Scientist: This site mixes charged and polar side chains with small hydrophobic patches, mostly on helices. How can a binder cover it without burying polar groups that have no partner? The target is a KilA-N DNA-binding domain-containing protein from Rhodobacterales, and the binder is a nanobody, each numbered sequentially along its chain.

Target: MSAAKFGRSVGLRDHGGFIALIEAGHVSAIRQKNPKTGRQQYWLSEEEIASFHGRFVTLTTLSNETGHHRNTLKSLLEASRVARFSQDDRDFGANFLREEAIAALQ

Starting nanobody: QVQLVESGGGLVRPGGSLRLSCAASGSIGRIYGMGWYRQAPGKQRELVARILSTGLTFYADSVKGRFTISRDNAKNAVYLQMNSLKPEDTAVYYCNALGYSFEEEDYWGQGTQVTVSS

Predicted starting complex, target first:
């Protein structure tokens, strides 16, 4: 699966979001150059997708796992002081460490 | 593709118990969570219970302490043990599976009726 398609499916934007997670080394992917356009493309195996879900949740994925609406989850995470996953004062969108988010929900 | 088959619904008196079963078949390696939703007439569908492949569970507040979700990995099945049933638990109960992509969240069973009435 392309990284762009997967990132959008979990509610993250392409740039500054899921692709940035790959480029910062937080998600493994196969890098390929498109021979027609010269642009870099990232591809995910099933194992790499499973690894993402094992480490992270987004508001989208957490909503489907728990049945809570997105706004309720934002409030619960804020109340427990669970911040977006970040590196060097840069976040990757509404993406959270799974263990921190789950602990905040009980 | 994943197929989900529910069973175990029925009519029961208040305070009674039922056990729902959901068997998964097909491309089951692509799912990481299974659960139960319910929908009563005129109401929105709601999550009742979820179990993830890690064993982690979630429950709606209205059923916590009364319902227990479990799984049998050898049978690729999940179960909902429903105890201390109340008339407000009357609904169609749907099995649901979470895929690694949210487009696969459309894995739903056909539903099984649970009716709690004297």
């Amino acid at each position: 699966m392309s990284a762009a398609k997967f990132g959008r499916s979990v509610g993250l934007r392409d740039h500054g979001g899921f692709i940035a997670l790959i480029e910062a080394g937080h998600v493994s992917a196969i890098r390929q150059k498109n021979p027609k356009t010269g642009r870099q493309q990232y591809w995910l195996s099933e194992e790499e997708i499973a690894s993402f879900h094992g480490r992270f949740v987004t508001l989208t994925t957490l909503s489907n796992e728990t049945g809570h609406h997105r706004n309720t989850l934002k409030s619960l995470l804020e109340a427990s002081r669970v911040a977006r996953f970040s590196q060097d004062d840069r976040d990757f969108g509404a993406n959270f460490l799974r263990e921190e988010a789950i602990a905040a929900l009980q | 593709q994943v197929q989900l088959v529910e069973s175990g619904g029925g009519l029961v008196r208040p305070g009674g118990s039922l056990r729902l079963s959901c068997a998964a078949s097909g491309s089951i390696g692509r799912i990481y969570g299974m659960g139960w939703y319910r929908q009563a007439p005129g109401k929105q569908r709601e999550l009742v219970a979820r179990i993830l492949s890690t064993g982690l569970t979630f429950y709606a507040d209205s059923v916590k302490g009364r319902f227990t979700i479990s799984r049998d990995n050898a049978k690729n099945a999940v179960y909902l043990q429903m105890n201390s049933l109340k008339p407000e638990d009357t609904a169609v109960y749907y099995c649901n599976a979470l895929g690694y992509s949210f487009e696969e969240e459309d894995y739903w069973g056909q539903g099984t009726q649970v009716t709690v009435s004297s």

Colleague: All the structures and outcomes here come from computation rather than measurement, and real binding may differ.

Scientist: The first step is L98I, in the binder's CDR3. Gain, loss or no change?

Colleague: A predicted loss. L98 rests against target N64 and E65, while the isoleucine variant has no reliable pose. Branching nearer the backbone may spoil the fit, so leucine stays.

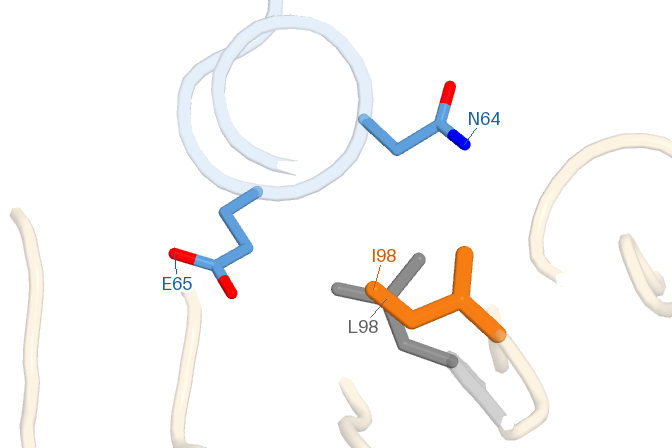
L98I beside target N64 and E65, with the old side chain gray, the new one orange and target residues blue. These views use one predicted model apiece and draw its polar contacts as dashes; the text follows the consensus of the predictions, so the two can differ.

Scientist: Evaluate E105D, also in CDR3, against the running best.

Colleague: It probably matches it, and is not kept. Neither acid touches the target steadily. Binder E103 gains contact with target S9, and binder E104 a salt bridge to target K5, without a net benefit.

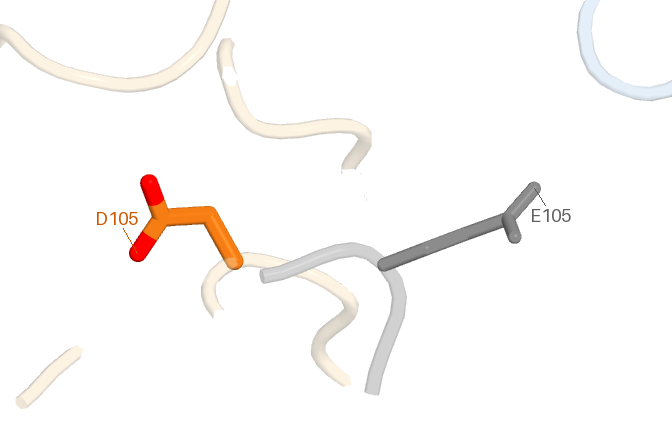
E105D, with no target residue close enough to draw.

Scientist: Would E105G be preferred for engaging the target?

Colleague: Yes, it is predicted to bind better and becomes the running best. Glycine makes no steady contact either, so contacts don't explain this. Extra backbone freedom might help the loop settle.

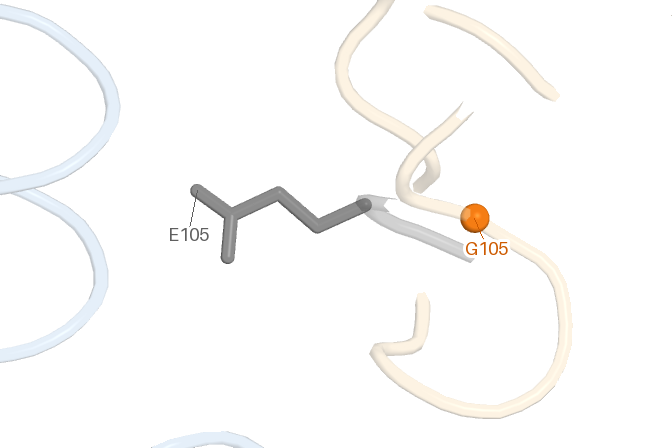
E105G, with no target residue within drawing distance.

Scientist: Does F102Y, in CDR3, help or hurt?

Colleague: Neither, by prediction. In the running best, binder F102 lies against target S9, and tyrosine does the same. The added hydroxyl brings no evident advantage, and the mutation is dropped.

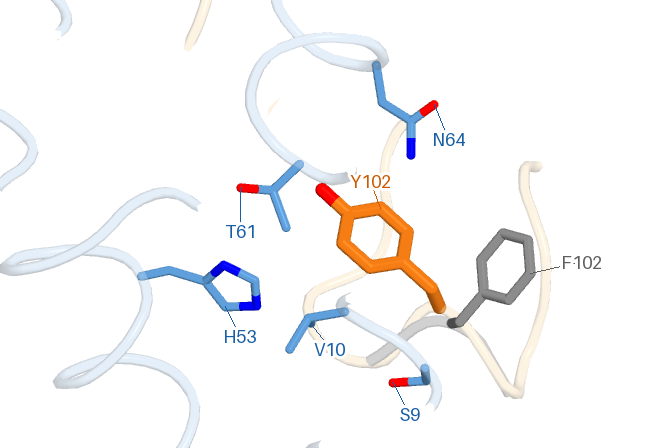
F102Y with target S9, V10, H53, T61 and N64.

Scientist: After E103S, next door, does the binder attach better?

Colleague: No, it is expected to attach less well. Binder E103 touches target M1 and K5, forming a salt bridge with the lysine. Serine only grazes M1, and binder Y32 loses its hydrogen bond to target E65. Those losses plausibly explain it, and glutamate stays.

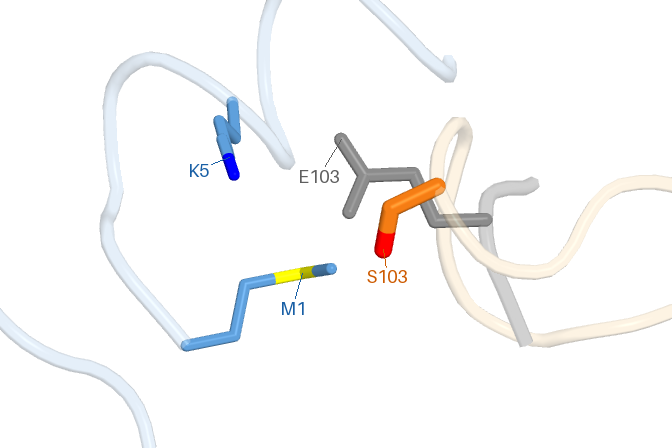
E103S near target M1 and K5.

Scientist: Does G29S in CDR1, with S101D and F102Y in CDR3, outperform the running best?

Colleague: Yes, in the prediction, and all three are carried forward. Binder position 29 has no steady contact either way. D101 keeps the serine's contact with target M1 but gives up F6. Where phenylalanine met only target S9, Y102 spreads across S9, V10, H53, T60, T61 and N64. Since F102Y alone changed little, a companion mutation may help seat the ring.

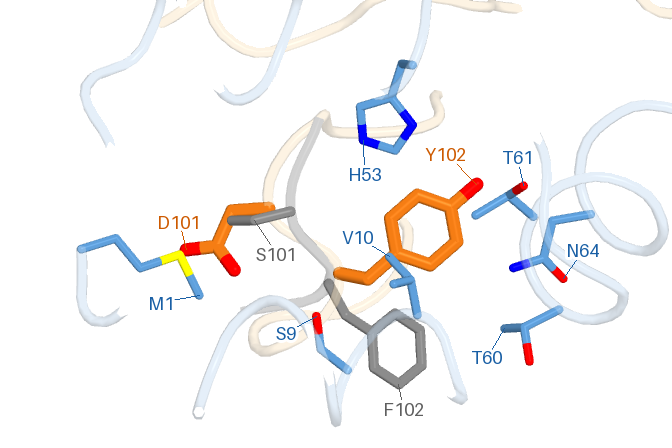
F102Y and S101D with target M1, S9, V10, H53, T60, T61 and N64.

Scientist: Gain, loss or no change from R30N, R50H and Y100L, one in each CDR?

Colleague: A large predicted loss, so none is kept. Binder R30 only brushes target E46, but R50 hydrogen-bonds to the backbone of target N64, and Y100 lies on target A50 and H53, with a backbone hydrogen bond to H53. The variant has no dependable pose, and the blame cannot be divided.

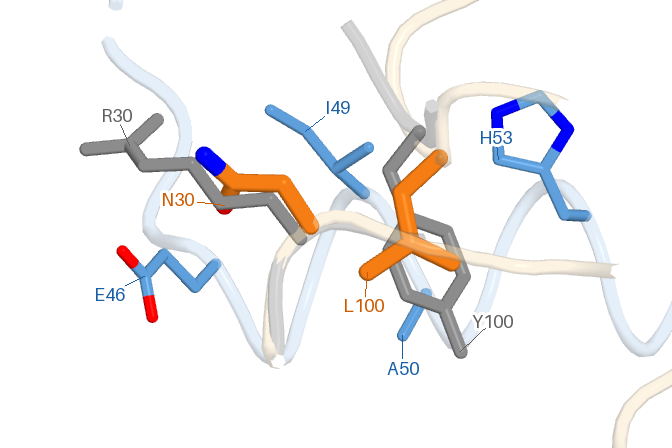
Y100L and R30N with target E46, I49, A50 and H53.

Scientist: How do R50Y and L52K in CDR2, plus E103D, compare with the running best?

Colleague: They probably underperform it badly and are discarded. Binder R50's bond to target N64, L52's packing on target E65 and E103's contact with target M1 give way to an uncertain placement. Lysine might seem to suit E65, but this combination cannot test that.

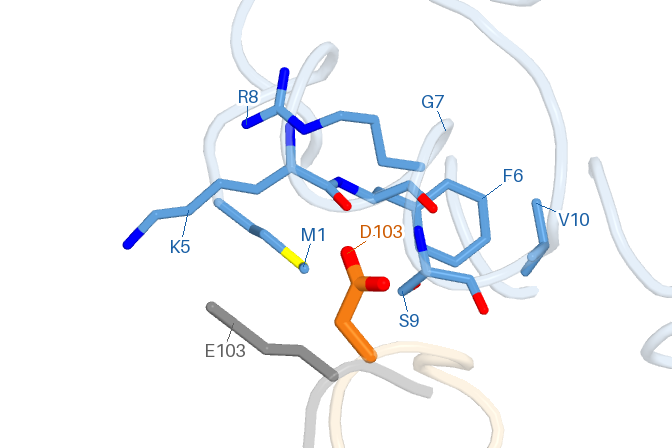
E103D near target M1, K5, F6 and S9.

Scientist: Would R50N alone be preferred?

Colleague: No, the running best is predicted to bind far better, and the variant finds no convincing pose. Asparagine can donate hydrogen bonds, but is probably too short to reach target N64's backbone. It also removes a positive charge near target E65.

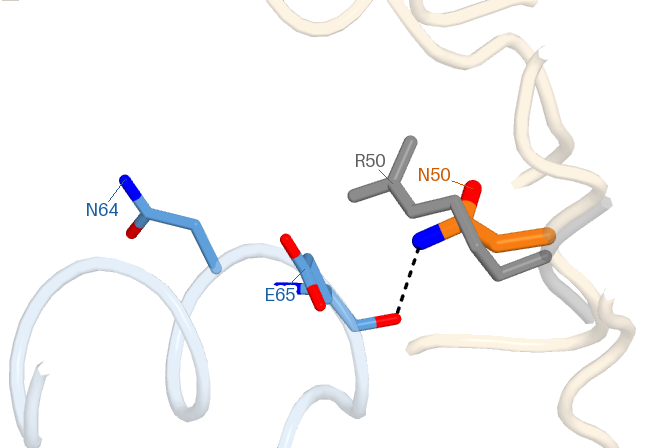
R50N beside target N64 and E65.

Scientist: Do Y32L in CDR1, L56K in CDR2 and Y102Q help or hurt?

Colleague: They hurt predicted binding greatly and are dropped. Binder Y32 packs against target H53 and E65 and hydrogen-bonds to E65, which leucine's side chain cannot do. Binder L56 makes a hydrophobic contact with target I102, a poor partner for a charge. Binder Y102's broad ring goes too. With the pose unresolved, any of these could be responsible.

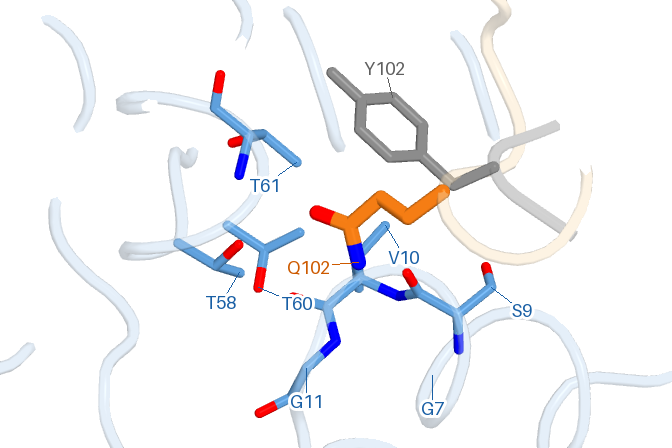
Y102Q with target S9, V10, T60 and T61.

Scientist: After E103Y, is attachment better than before?

Colleague: No, it is computed to be much weaker, so glutamate remains. Binder E103 now touches only target M1, and tyrosine lies against target K5 instead. That swap hardly explains so large a drop, though a bulky ring may disturb the loop.

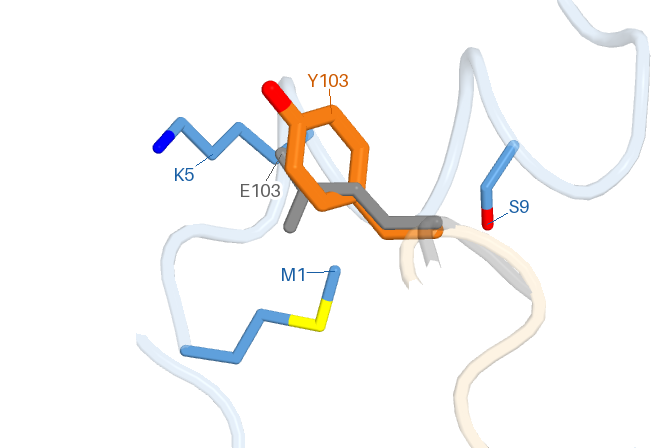
E103Y near target M1, K5 and S9.

Scientist: Does Y100N outperform the running best?

Colleague: No, it is predicted to fall far short, with no trustworthy pose. Binder Y100 covers target A50 and H53. Asparagine could in principle keep the backbone hydrogen bond to H53, so the missing ring is the likelier cause. Tyrosine stays.

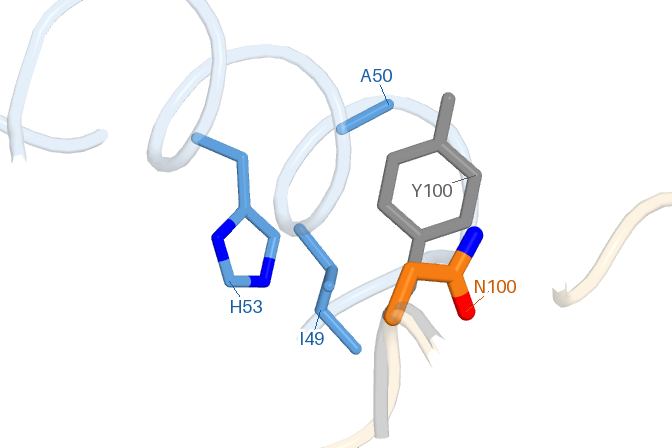
Y100N with target I49, A50 and H53.

Scientist: Gain, loss or no change from L56I, L98N and Y100L?

Colleague: A large loss in the prediction, and none is retained. The original residues cover target I102, N64 and E65, and A50 and H53, respectively, while the variant cannot be placed reliably. Other mutations at binder 98 and 100 fared poorly alone, so this says little about L56I.

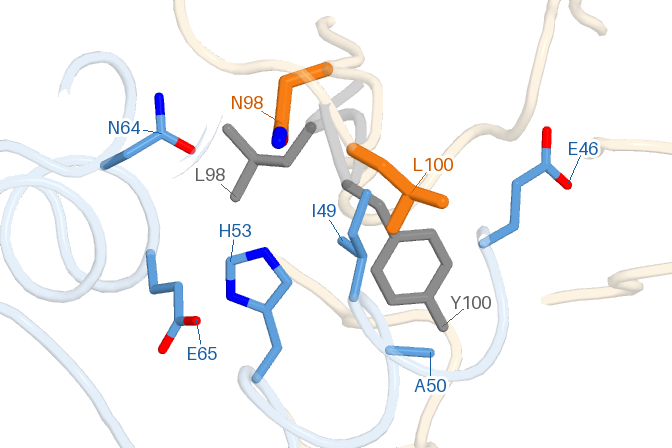
Y100L and L98N with target A50, H53, N64 and E65.

Scientist: Evaluate the reversal Y102F against the running best.

Colleague: It probably underperforms by a wide margin. Binder Y102's broad footprint shrinks to target S9 alone, and a new contact between binder F58 and target E65 does not compensate. This isolates the hydroxyl, which in this background appears to hold the ring in a largely polar patch, although no specific hydrogen bond is evident. Tyrosine is kept.

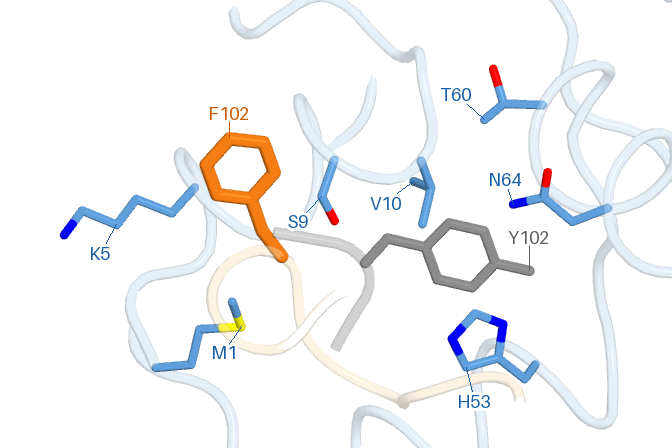
Y102F with target S9, V10, H53, T60 and N64.

Scientist: Would Y32K, with F58W in CDR2 and Y102F, be preferred?

Colleague: No, the running best is expected to bind far better. The variant has no clear pose to replace binder Y32's hold on target H53 and E65, F58's on target T66 and I102, or Y102's wide contact. Y102F alone is very costly, so the other mutations cannot be judged.

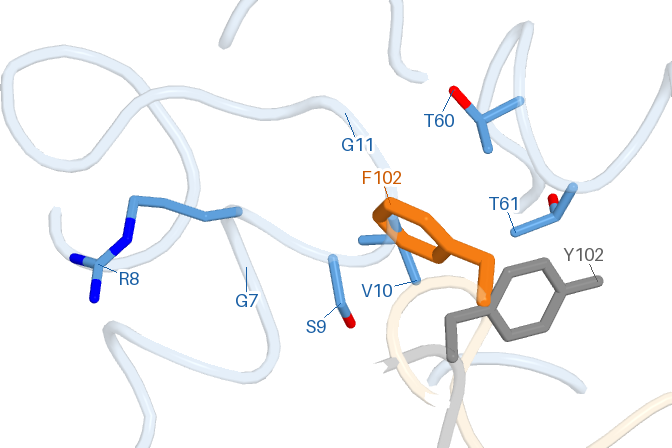
Y102F near target S9, V10, T60 and T61.

Scientist: On the present running best, does E103S help or hurt?

Colleague: It helps, by prediction, and is carried forward. Binder E103 only touches target M1, whereas serine packs against target K5 and makes a backbone hydrogen bond to target S9. Earlier, this mutation cost a salt bridge. Here there is none to lose, and a small residue may let the backbone approach.

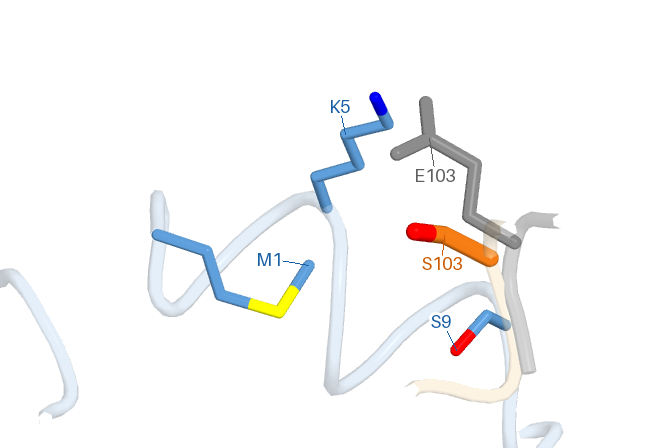
E103S with target M1, K5 and S9.

Scientist: After R50N, F58S and Y102R, does the binder attach better?

Colleague: No, far less well in the prediction, with no settled pose, so all are dropped. Binder R50 now touches target E65 as well as bonding to N64's backbone. The rings lost from binder 58 and 102 cover target T66 and I102, and the patch around V10 and T61, respectively. R50N, already damaging alone, could be enough.

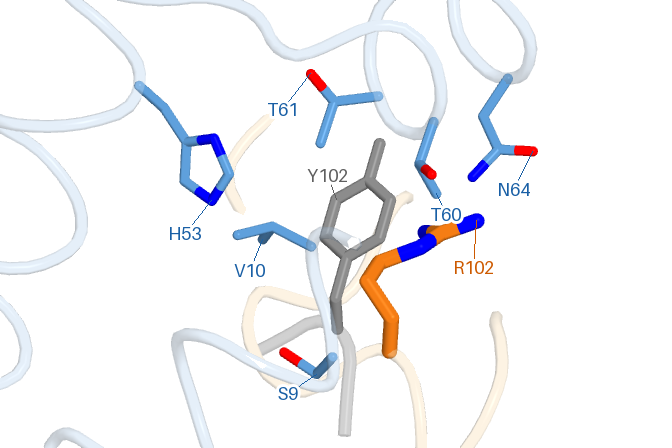
Y102R with target S9, V10, H53, T60, T61 and N64.

Scientist: Does T54S, in CDR2, outperform the running best?

Colleague: No, they are predicted to perform alike, and threonine stays. Neither residue contacts the target steadily, so the methyl group seems to matter little.

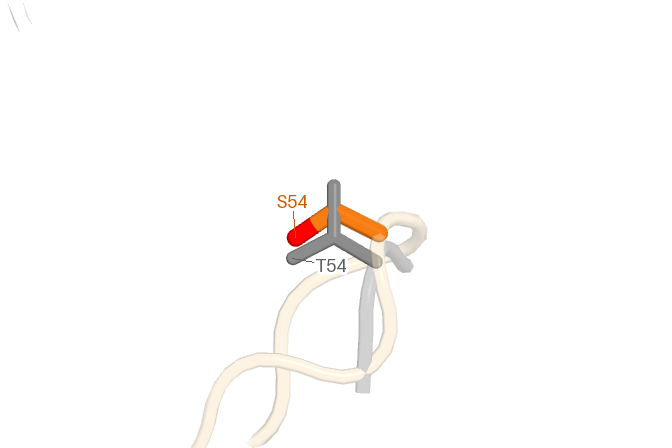
T54S, with no target residue near enough to show.

Scientist: Gain, loss or no change from Y32N, F58L and Y102P?

Colleague: A large predicted loss, leaving the running best unchanged. The mutations strip rings from target H53 and E65, from target T66 and I102, and from the patch around target V10, and no credible pose remains. Proline may also distort CDR3, but the effects cannot be separated.

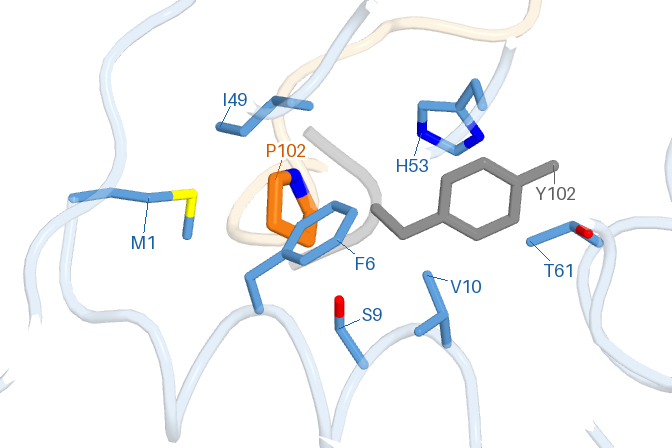
Y102P with target S9, V10, H53 and T61.

Scientist: Which design is best overall?

Colleague: The one carrying G29S, S101D, F102Y, E103S and E105G. It has a confidently modelled interface and is predicted to bind far better than the starting nanobody.

Final nanobody: QVQLVESGGGLVRPGGSLRLSCAASGSISRIYGMGWYRQAPGKQRELVARILSTGLTFYADSVKGRFTISRDNAKNAVYLQMNSLKPEDTAVYYCNALGYDYSEGDYWGQGTQVTVSS

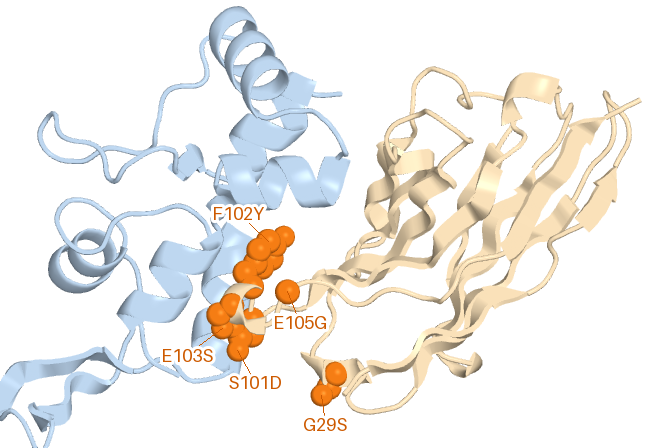
The whole final complex, with the target pale blue, the binder pale orange and side chains that differ from the start as orange spheres.

Scientist: What does this target want from a binder?

Colleague: The predictions favor tyrosine at binder 100, over target A50 and H53, and at binder 102, across the patch from target S9 to N64, alongside S29 and D101. They favor arginine at binder 50, reaching target N64's backbone, and leucine at binder 98, against target N64 and E65. In that setting, small serine suits binder 103, and glycine suits 105.

Binder Y32 and L52 meet target E65, while binder L47, L56 and F58 cover the surface formed by target T66, G67 and I102. These look worth keeping, though none was varied alone. The predictions argue against shortening binder R50, shifting L98's branch, removing Y100's ring or Y102's hydroxyl, and putting a bulky ring at 103.